Antibody variants modelled against rhodocoxin

A phenylalanine on a helical stretch rich in glutamate and aspartate is the most distinctive residue of this site on rhodocoxin, a protein from Actinomycetes. The binder is an antibody Fv made of a VH and a VL domain. Every structure and outcome described here is predicted by computation, and none is measured.

Target sequence: MPKITYIAVDATETVLDLPVGTSLMRGALTNDVDGIVGQCGGFAQCATCHVYVDPEDLDRLAPMEEEEDGMLDFTVCARADNSRLGCQVKVTDALDGLVVRLPESQA

Starting design: VH: EVQLQQSGAELVRAGSSVKMSCKASGYTFTDHLMNWVKQRPGQGLEWIGYIRPDRGKAKYNEKFKGKTTLTVDKSSSTAYMQLRSLTSEDSAVYFCARNNRSNPGPVIDYWGQGTTLTVSS VL: DIQMTQTTSSLSASLGDRVTISCRASQDIGSFLNWYQQKPDGTVKLLIYYASDLESGVPSRFSGSGSGTDYSLTISNLEQEDIATYFCQQALPYYATFGGGTKLEIK

This is the structural model for those sequences.
Amino acid sequence: MPKITYIAVDATETVLDLPVGTSLMRGALTNDVDGIVGQCGGFAQCATCHVYVDPEDLDRLAPMEEEEDGMLDFTVCARADNSRLGCQVKVTDALDGLVVRLPESQA
Amino acid sequence: EVQLQQSGAELVRAGSSVKMSCKASGYTFTDHLMNWVKQRPGQGLEWIGYIRPDRGKAKYNEKFKGKTTLTVDKSSSTAYMQLRSLTSEDSAVYFCARNNRSNPGPVIDYWGQGTTLTVSS
Amino acid sequence: DIQMTQTTSSLSASLGDRVTISCRASQDIGSFLNWYQQKPDGTVKLLIYYASDLESGVPSRFSGSGSGTDYSLTISNLEQEDIATYFCQQALPYYATFGGGTKLEIK
């Protein structure tokens, strides 16, 4: 299983082994990682699953779709060039070792 | 106190362009998206688009691409909307409307008073 | 695009009445629905967000309910100041779609 690292605001690291096809949001929710809410439950894109992808890992991700790009402007924490919505990033074998940082708040 | 003060009513001829303004006060202008909304007389509300004031990047309702340009001036905390190639269908009240920052997603919490545009032939 | 329908364009009620205004979405919007009040002078205020959450400063006689495609705004104990047009707005994607409005008058 690919390993995904979630870094909280207080620098706490959580490393999860996540099945291929699981979203970063779903992985965090099912493993009780603080800092992702996912109010939409993966039903649609939502602004409560905001993550900052480690800049060294950013080009490993598929390009974001237009709806994700629009929704990233509606997160409560500032959008940065390395922002993604965790519900839109699905784990693949190519993402083994991916690192994301959680914003200060989602809501 | 949050206020969005819009420019005054406009009477313009068909075929021309108009640029209206929305001056924000009572908050940090660059922290909140600015929406624009159209209301024709006796009709409902139609979303035009929003602009991200920190970067000047806008996204538009497909119906208004080519018709509308959204811009900002950060130094004066003012958002602008330009409408081009005016027709009688453009006669409406136009609102600027701030997106909430305390709640995620498209939640509009403060509205300007509206600018009435009348397009004459 | 997601279409929002308010089939009742106008409604008359008496002071003290309980009034319900309906809104229907063309697809499931996951309770991402807001309600706005437009007073006769044209001023617009947010009343309800996320289908049922009351905006700060809005009287508790306003409430929202619904899920999926069907949503309602209820005004209990109608007051003179509630003369207005009420709009629903879907908030699922970043673009907004409004209902046609329901004009409320006191008879």
């Amino acid at each position: 299983m690919p390993k995904i690292t979630y870094i909280a605001v207080d620098a706490t690291e959580t490393v999860l082994d996540l099945p291929v096809g699981t979203s970063l949001m779903r992985g965090a929710l099912t493993n009780d990682v603080d800092g992702i809410v996912g109010q939409c439950g993966g039903f649609a894109q939502c602004a409560t699953c905001h993550v900052y992808v480690d800049p060294e890992d950013l080009d490993r991700l598929a390009p974001m779709e237009e709806e994700e790009d629009g929704m990233l402007d509606f997160t409560v924490c500032a959008r940065a060039d390395n922002s993604r919505l965790g519900c839109q990033v699905k784990v693949t074998d190519a993402l083994d070792g991916l690192v994301v940082r959680l914003p200060e708040s989602q809501a | 106190e949050v206020q969005l003060q819009q420019s005054g009513a406009e009477l313009v001829r068909a075929g021309s362009s108009v640029k209206m303004s929305c001056k924000a006060s009572g908050y940090t202008f660059t922290d909140h998206l600015m929406n624009w909304v159209k209301q024709r007389p006796g009709q409902g509300l139609e979303w035009i688009g929003y602009i991200r004031p920190d970067r000047g990047k806008a996204k538009y309702n497909e119906k208004f691409k080519g018709k509308t340009t959204l811009t900002v001036d950060k130094s004066s905390s003012t958002a602008y909307m330009q409408l081009r190639s005016l027709t009688s269908e453009d006669s409406a009240v136009y609102f600027c409307a701030r997106n909430n920052r305390s709640n995620p997603g498209p939640v509009i919490d403060y509205w300007g008073q509206g600018t009435t545009l009348t397009v004459s032939s | 695009d997601i279409q929002m329908t308010q089939t009742t364009s106008s409604l008359s009620a008496s002071l003290g009445d309980r009034v319900t205004i309906s809104c229907r979405a063309s697809q499931d919007i996951g309770s991402f629905l807001n309600w706005y009040q437009q007073k006769p002078d044209g001023t617009v205020k947010l009343l309800i967000y996320y289908a049922s959450d009351l905006e700060s400063g809005v009287p508790s006689r306003f409430s929202g309910s619904g899920s999926g495609t069907d949503y309602s705004l209820t005004i209990s104990n109608l007051e003179q100041e509630d003369i207005a047009t009420y709009f629903c707005q879907q908030a699922l994607p970043y673009y907004a779609t409004f209902g046609g409005g329901t004009k409320l008058e006191i008879k």

Numbering runs sequentially along each chain and follows no antibody scheme. Binder residues are marked VH or VL, and unmarked residues belong to the target. The phenylalanine is Phe74, which shares its helical stretch with Glu66, Glu67, Asp69, Gly70, Met71 and Asp73. Loops supply the rest of the site. Each candidate is compared with the parent sequence, meaning the best design up to that point.

The first candidate changes VH arginine 101 to lysine in CDR-H3 and VL proline 93 to serine in CDR-L3. The arginine hydrogen-bonds to the backbone of Thr75, while the proline only grazes Glu67 and Met71. The candidate ranks better and becomes the parent sequence. VL Ser93 hydrogen-bonds to Glu67, VH Lys101 just brushes Val76, and VL Leu92 comes to rest on Phe43. A hydroxyl beside an acidic helix is a plausible gain, although the two changes cannot be credited separately.

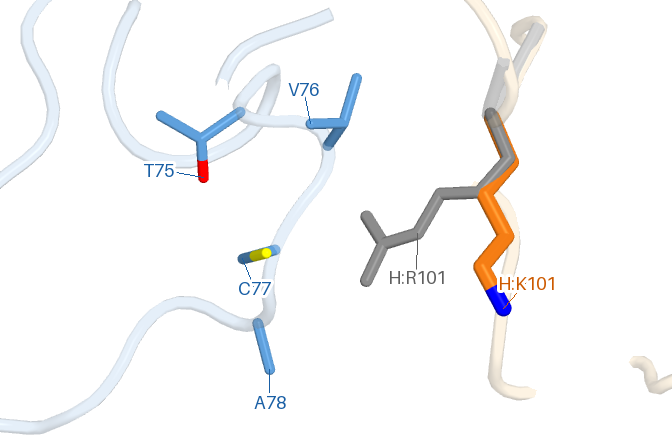
VH arginine 101 to lysine near Thr75, Val76, Cys77 and Ala78, with the old side chain in gray, the new one in orange and target residues in blue. In every panel, a dashed line is a polar contact in that particular model; some don't hold up in repeat predictions, and the text doesn't count them.

Next comes VH glycine 105 to isoleucine, at a CDR-H3 position whose backbone hydrogen-bonds to the backbone of Phe74. This ranks worse, and the glycine stays. The isoleucine finds no stable contact with the target, and VL Phe32 loses touch with Gln39. Glycine probably allows a close approach or a backbone conformation that is hard to reach with a side chain.

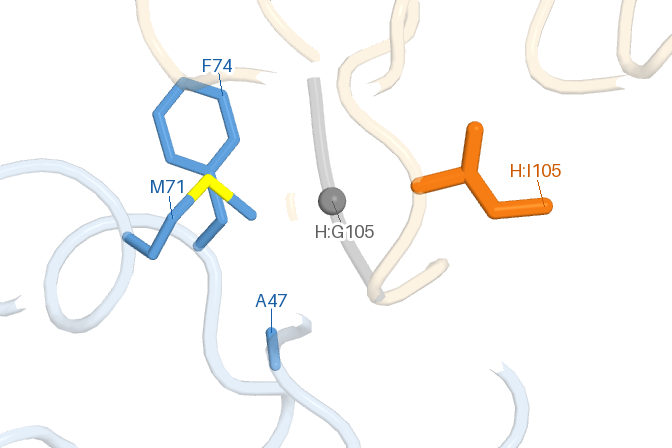
VH glycine 105 to isoleucine, shown with Ala47, Met71 and Phe74.

In CDR-H1, VH leucine 33 to valine shortens a side chain that lies against Asp73 and Phe74. The result ranks better, so valine enters the parent sequence. It touches the same residues as the leucine. A smaller group may fit more easily against the helix, but the contacts themselves do not explain the gain.

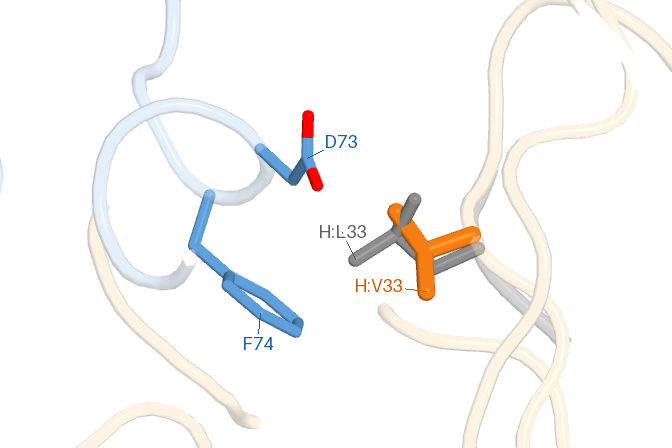
VH leucine 33 to valine beside Asp73 and Phe74.

VL tyrosine 94 to lysine replaces a CDR-L3 ring that hydrogen-bonds to Glu66 and lies along Glu66, Glu67, Gly70, Met71 and Phe74. The candidate ranks far worse and is dropped. Lysine forms a salt bridge with Glu66 and still reaches Gly70 and Phe74, but no longer covers Glu67 or Met71. The bond from VL Ser93 to Glu67 also goes, as does the contact of VH Val33 with Asp73. A favorable charge apparently cannot replace a broad ring laid across the helix.

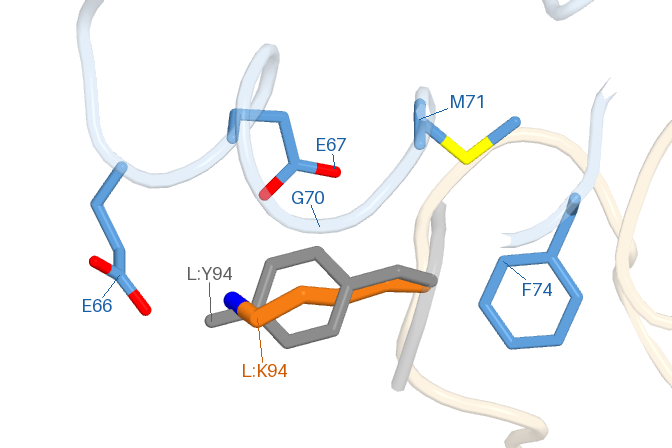
VL tyrosine 94 to lysine, with Glu66, Glu67, Gly70, Met71 and Phe74.

Another candidate pairs VH glycine 105 to threonine with VL tyrosine 94 to phenylalanine. In the parent sequence, the glycine makes the backbone bond to Phe74, and the tyrosine covers the helix and bonds to Glu66. Together the changes rank far worse, and neither is kept. The threonine hardly meets Phe74, and the backbone bond is gone. The phenylalanine retains most of the ring contacts but loses Met71 and, lacking a hydroxyl, the bond to Glu66. VH Val33 again parts from Asp73. Either change could account for the decline.

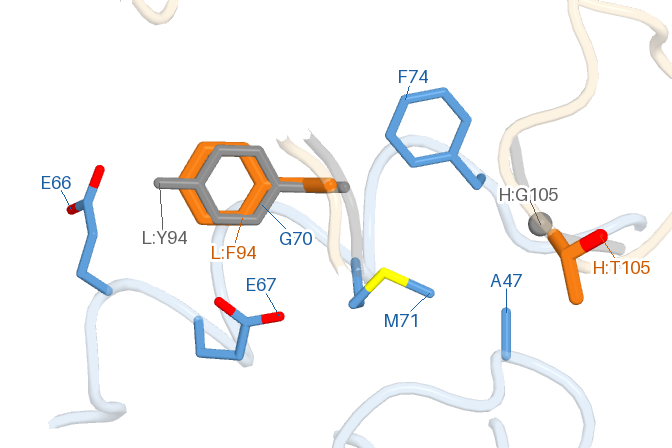
VL tyrosine 94 to phenylalanine and VH glycine 105 to threonine, with Ala47, Glu66, Glu67, Gly70, Met71 and Phe74.

VL leucine 92 to tyrosine alters the CDR-L3 residue resting on Phe43. The ranking is essentially unchanged, and the parent sequence stands. The tyrosine lies against Gln45 instead, and VL Asp28 also leaves Phe43. Giving up these contacts at no evident net cost suggests that Phe43 is a peripheral part of the site.

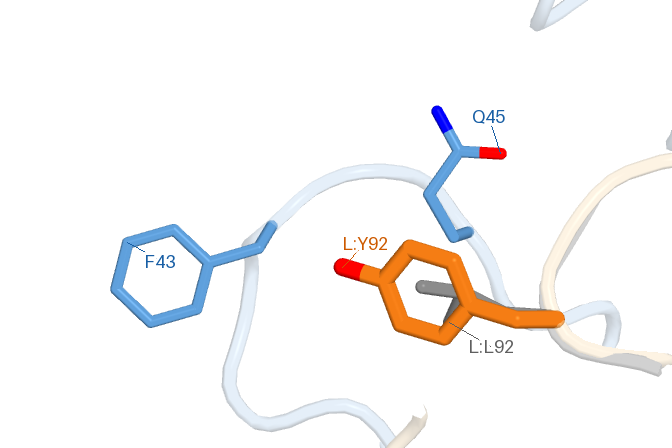
VL leucine 92 to tyrosine near Phe43 and Gln45.

VH proline 104 to alanine is then combined with VL leucine 92 to alanine. The proline, in CDR-H3, nestles among Ala47, Thr48, Val76 and Ala107, and the leucine touches Phe43. This pair ranks worse and is set aside. VH Ala104 has no lasting contact, and neighboring VH Gly105 loses its backbone bond to Phe74. VL Ala92 meets Gln45, while new contacts form between VH Asn103 and Ala107 and between VL Phe32 and Cys46. The proline ring may both fill a hollow and hold the loop in shape, though its role is not isolated here.

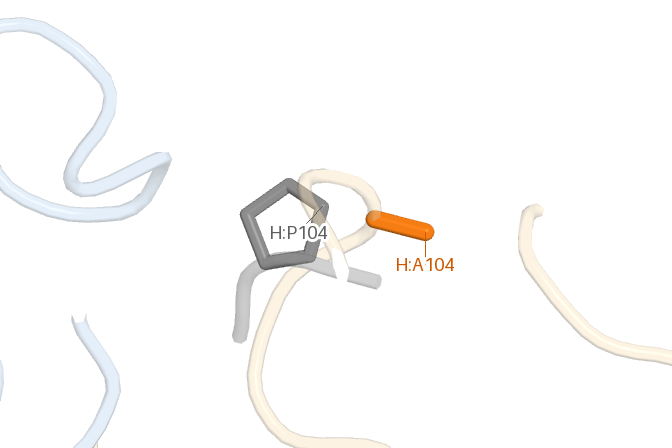
VH proline 104 to alanine, with the old binder laid onto the new pose and no target residue near enough to be drawn.

VL tyrosine 94 to arginine puts a long cation in place of the ring that spans the helix and bonds to Glu66. It ranks far worse, leaving the tyrosine in place. Like lysine, arginine forms a salt bridge with Glu66 and touches Gly70 and Phe74 while giving up Glu67 and Met71. The same supporting contacts from VL Ser93 and VH Val33 disappear, although VL Tyr50 now reaches Gln39. The agreement between the two basic residues suggests that shape matters more than charge at this position.

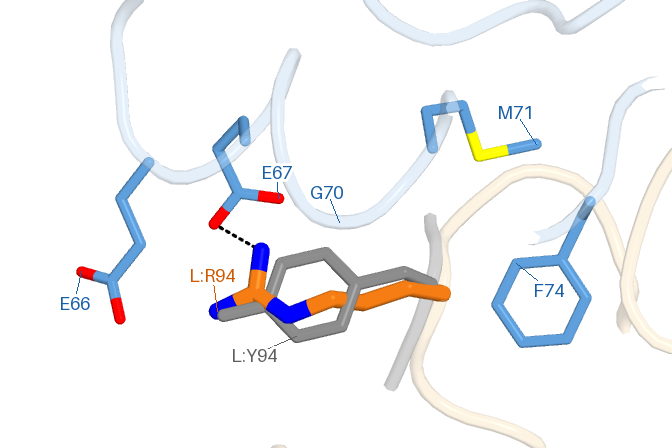
VL tyrosine 94 to arginine, with Glu66, Glu67, Gly70, Met71 and Phe74.

With VH glycine 105 to proline, the flexible residue bonded to the Phe74 backbone becomes a rigid one. The design ranks far worse and is discarded. The proline only skims Met71, the backbone bond is absent, and VH Val33 loses Asp73. Proline has no amide hydrogen and restricts the backbone, so it is probably an especially poor match for the geometry that glycine permits.

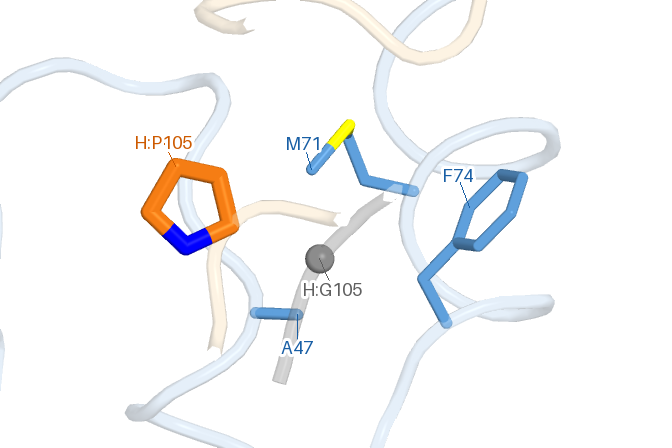
VH glycine 105 to proline, shown with Ala47, Met71 and Phe74.

The following candidate carries VH tyrosine 50 to aspartate in CDR-H2 and VL phenylalanine 32 to tyrosine in CDR-L1. The VH tyrosine hydrogen-bonds to Asp73 and the Gly70 backbone and presses on Asp73 and Phe74. The VL phenylalanine touches Gln39 and Cys40. The combination ranks worse, so both original residues remain. VH Asp50 keeps none of the tyrosine's bonds and places a negative charge near Asp73. VH Lys59 switches its salt bridges from Glu66 and Asp69 to Asp73, and VL Tyr32 touches only Cys40. Repulsion and the missing ring at VH 50 are the likelier causes, though the changes are not separated.

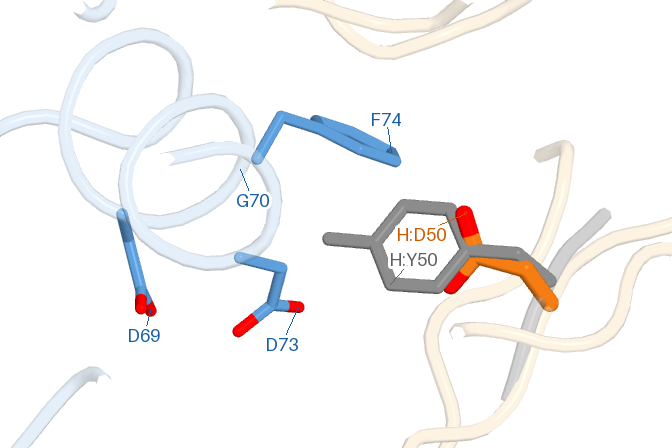
VH tyrosine 50 to aspartate, with Asp69, Gly70, Asp73 and Phe74.

VH valine 107 to isoleucine is tried alongside VL leucine 92 to alanine. The valine, in CDR-H3, has no consistent target contact, and the leucine lies on Phe43. This candidate ranks better, and both changes join the parent sequence. VH Ile107 likewise stays off the target, and VL Ala92 only brushes Gln45 and Glu67, so the contacts offer no explanation. The result does show that alanine can be tolerated at VL 92, which points to the loss of VH Pro104 as the probable fault in the earlier double-alanine candidate.

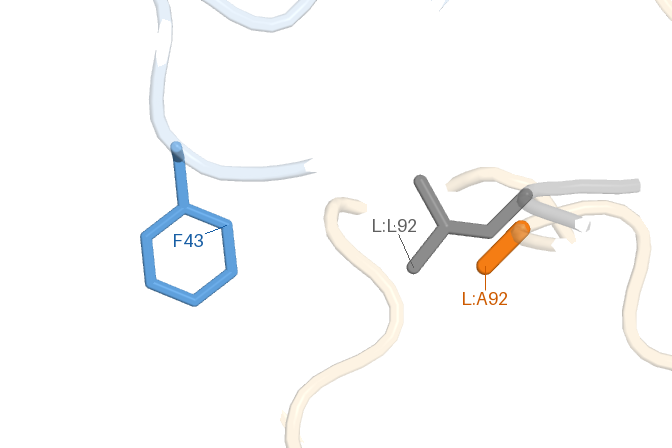
VL leucine 92 to alanine near Phe43.

VH proline 104 to isoleucine comes together with VL tyrosine 50 to glutamine in CDR-L2. The proline sits among Ala47, Thr48, Val76 and Ala107, whereas the tyrosine has no regular partner on the target. The pair ranks far worse and is not retained. The isoleucine keeps Thr48 but otherwise shifts to Gln39 and Cys46, and the glutamine grazes Gln39. As with alanine at VH 104, the backbone bond from VH Gly105 to Phe74 vanishes. This repetition suggests that proline positions its neighbor, although a cost from the VL change cannot be excluded.

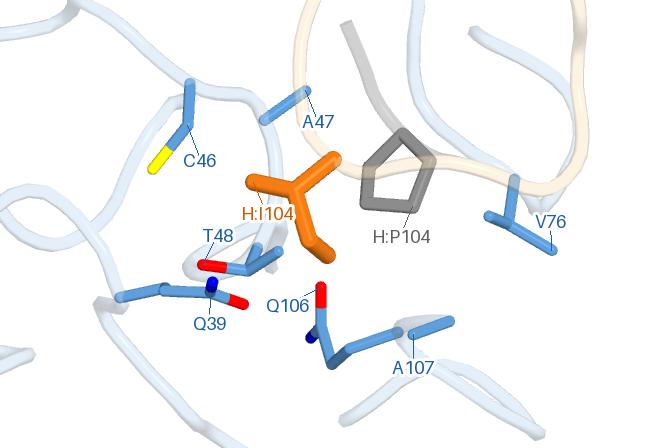
VH proline 104 to isoleucine, with Gln39, Cys46, Ala47, Thr48, Val76, Gln106 and Ala107.

A further candidate combines VH lysine 59 to arginine with VH glycine 105 to phenylalanine. The lysine, in CDR-H2, forms salt bridges with Glu66 and Asp69 and lies over Asp69 and Gly70, and the glycine bonds to the Phe74 backbone. The outcome is a far worse ranking, and the parent sequence is unchanged. Arginine preserves the lysine's contacts and adds a salt bridge to Asp73, but comes near the like charge of Arg79. The phenylalanine touches Gln45 and makes no backbone bond to Phe74. Earlier results make the loss of glycine the main suspect, leaving the effect of arginine uncertain.

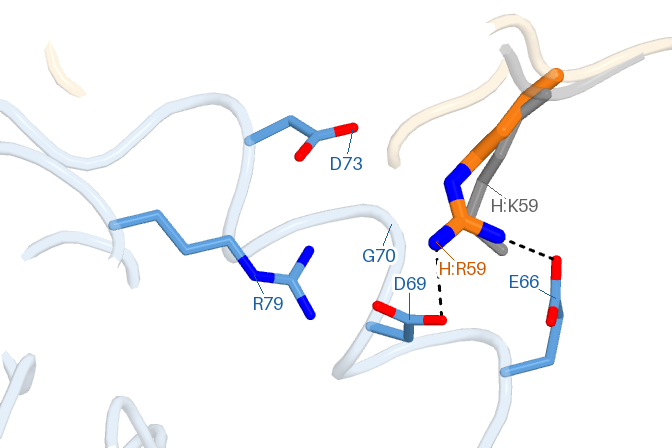
VH lysine 59 to arginine, with Glu66, Asp69, Gly70, Asp73 and Arg79.

VH valine 33 to isoleucine, at the position touching Asp73 and Phe74, is paired with VH glycine 105 to aspartate, at the position bonded to the Phe74 backbone. These changes rank far worse and are both left behind. The isoleucine keeps the valine's contacts, while the aspartate makes no settled contact at all. The missing glycine again seems the likely cause, perhaps aggravated by bringing an acid toward an acidic surface.

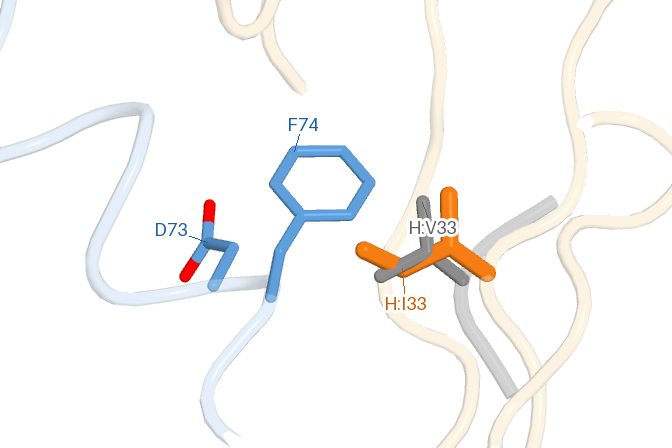
VH valine 33 to isoleucine beside Asp73 and Phe74.

In CDR-H2, VH arginine 52 to asparagine replaces a residue that forms a salt bridge with Asp73 but also lies against the positively charged Arg79. The change ranks better and is carried into the parent sequence. Asparagine rests on Asp73 and hydrogen-bonds to it without touching Arg79. A short, neutral amide plausibly satisfies the aspartate while avoiding the repulsion. VH Arg55 now lies against Arg79, however, so the relief may be only partial.

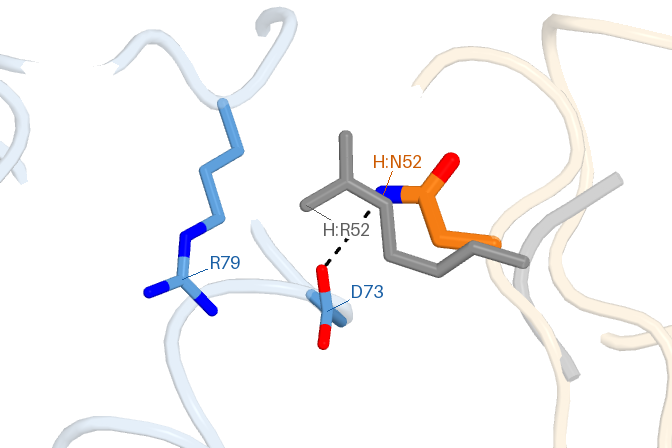
VH arginine 52 to asparagine, with Asp73 and Arg79.

VH asparagine 52 to leucine is tested with VL tyrosine 94 to phenylalanine. The asparagine hydrogen-bonds to Asp73, and the tyrosine bonds to Glu66 while covering the helix. The candidate ranks worse, and neither change is adopted. Both new side chains keep the packing of the old ones but lose the hydrogen bonds. VH Val33 leaves Asp73 and VH Arg55 no longer rests on Arg79, while VH Lys57 gains a salt bridge to Asp69 at the price of approaching Arg79. Polar groups facing these carboxylates seem to matter, although the share of each is unknown.

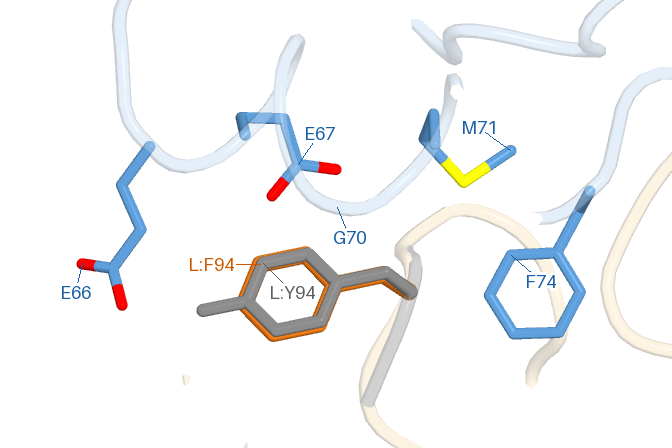
VL tyrosine 94 to phenylalanine, with Glu66, Glu67, Gly70, Met71 and Phe74.

The best design overall is the candidate that introduces VH Asn52. It also carries VH Val33, VH Lys101, VH Ile107, VL Ala92 and VL Ser93. It ranks far better than the starting design, and its interface is predicted with confidence. In this model, VH Lys101 lies against Val76 and hydrogen-bonds to its backbone.

Final design: VH: EVQLQQSGAELVRAGSSVKMSCKASGYTFTDHVMNWVKQRPGQGLEWIGYINPDRGKAKYNEKFKGKTTLTVDKSSSTAYMQLRSLTSEDSAVYFCARNNKSNPGPIIDYWGQGTTLTVSS VL: DIQMTQTTSSLSASLGDRVTISCRASQDIGSFLNWYQQKPDGTVKLLIYYASDLESGVPSRFSGSGSGTDYSLTISNLEQEDIATYFCQQAASYYATFGGGTKLEIK

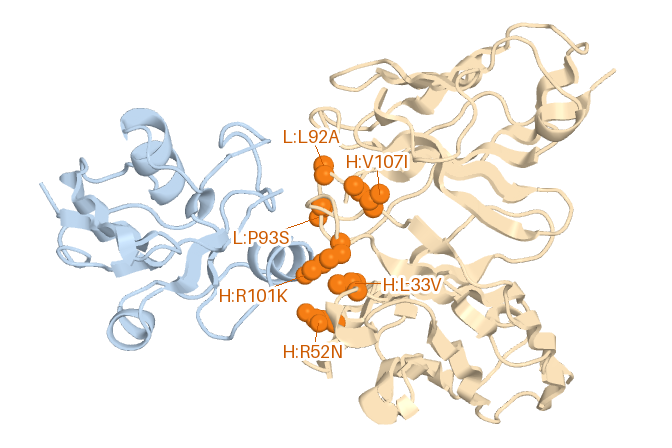
The whole final complex, with the target in pale blue, the binder in pale orange and side chains that differ from the start as orange spheres.

The predictions favor a binder that surrounds Phe74 and offers hydrogen bonds to the acidic helix around it. In CDR-H3, this means glycine at VH 105 for the backbone bond to Phe74, preceded by proline at VH 104 against Ala47, Thr48, Val76 and Ala107. Tyrosines at VL 94 and VH 50 lay rings on the helix and bond to Glu66 and Asp73, respectively. A compact valine at VH 33 and a neutral asparagine at VH 52 suit the area around Asp73. Serine at VL 93 supplies a hydroxyl to Glu67, and lysine at VH 59 pairs with Glu66 and Asp69, while VL 92 appears more permissive.

The models argue against any of the tested side chains at VH 105, against trading the VL 94 ring for a basic residue, and against a positive charge at VH 52 beside Arg79. Less directly, because the changes come in pairs, they disfavor replacing VH Pro104, placing an acid near Asp73, and stripping hydrogen-bonding groups from residues that face the carboxylates. On this target, an added salt bridge is not expected to make up for lost packing or a lost backbone bond.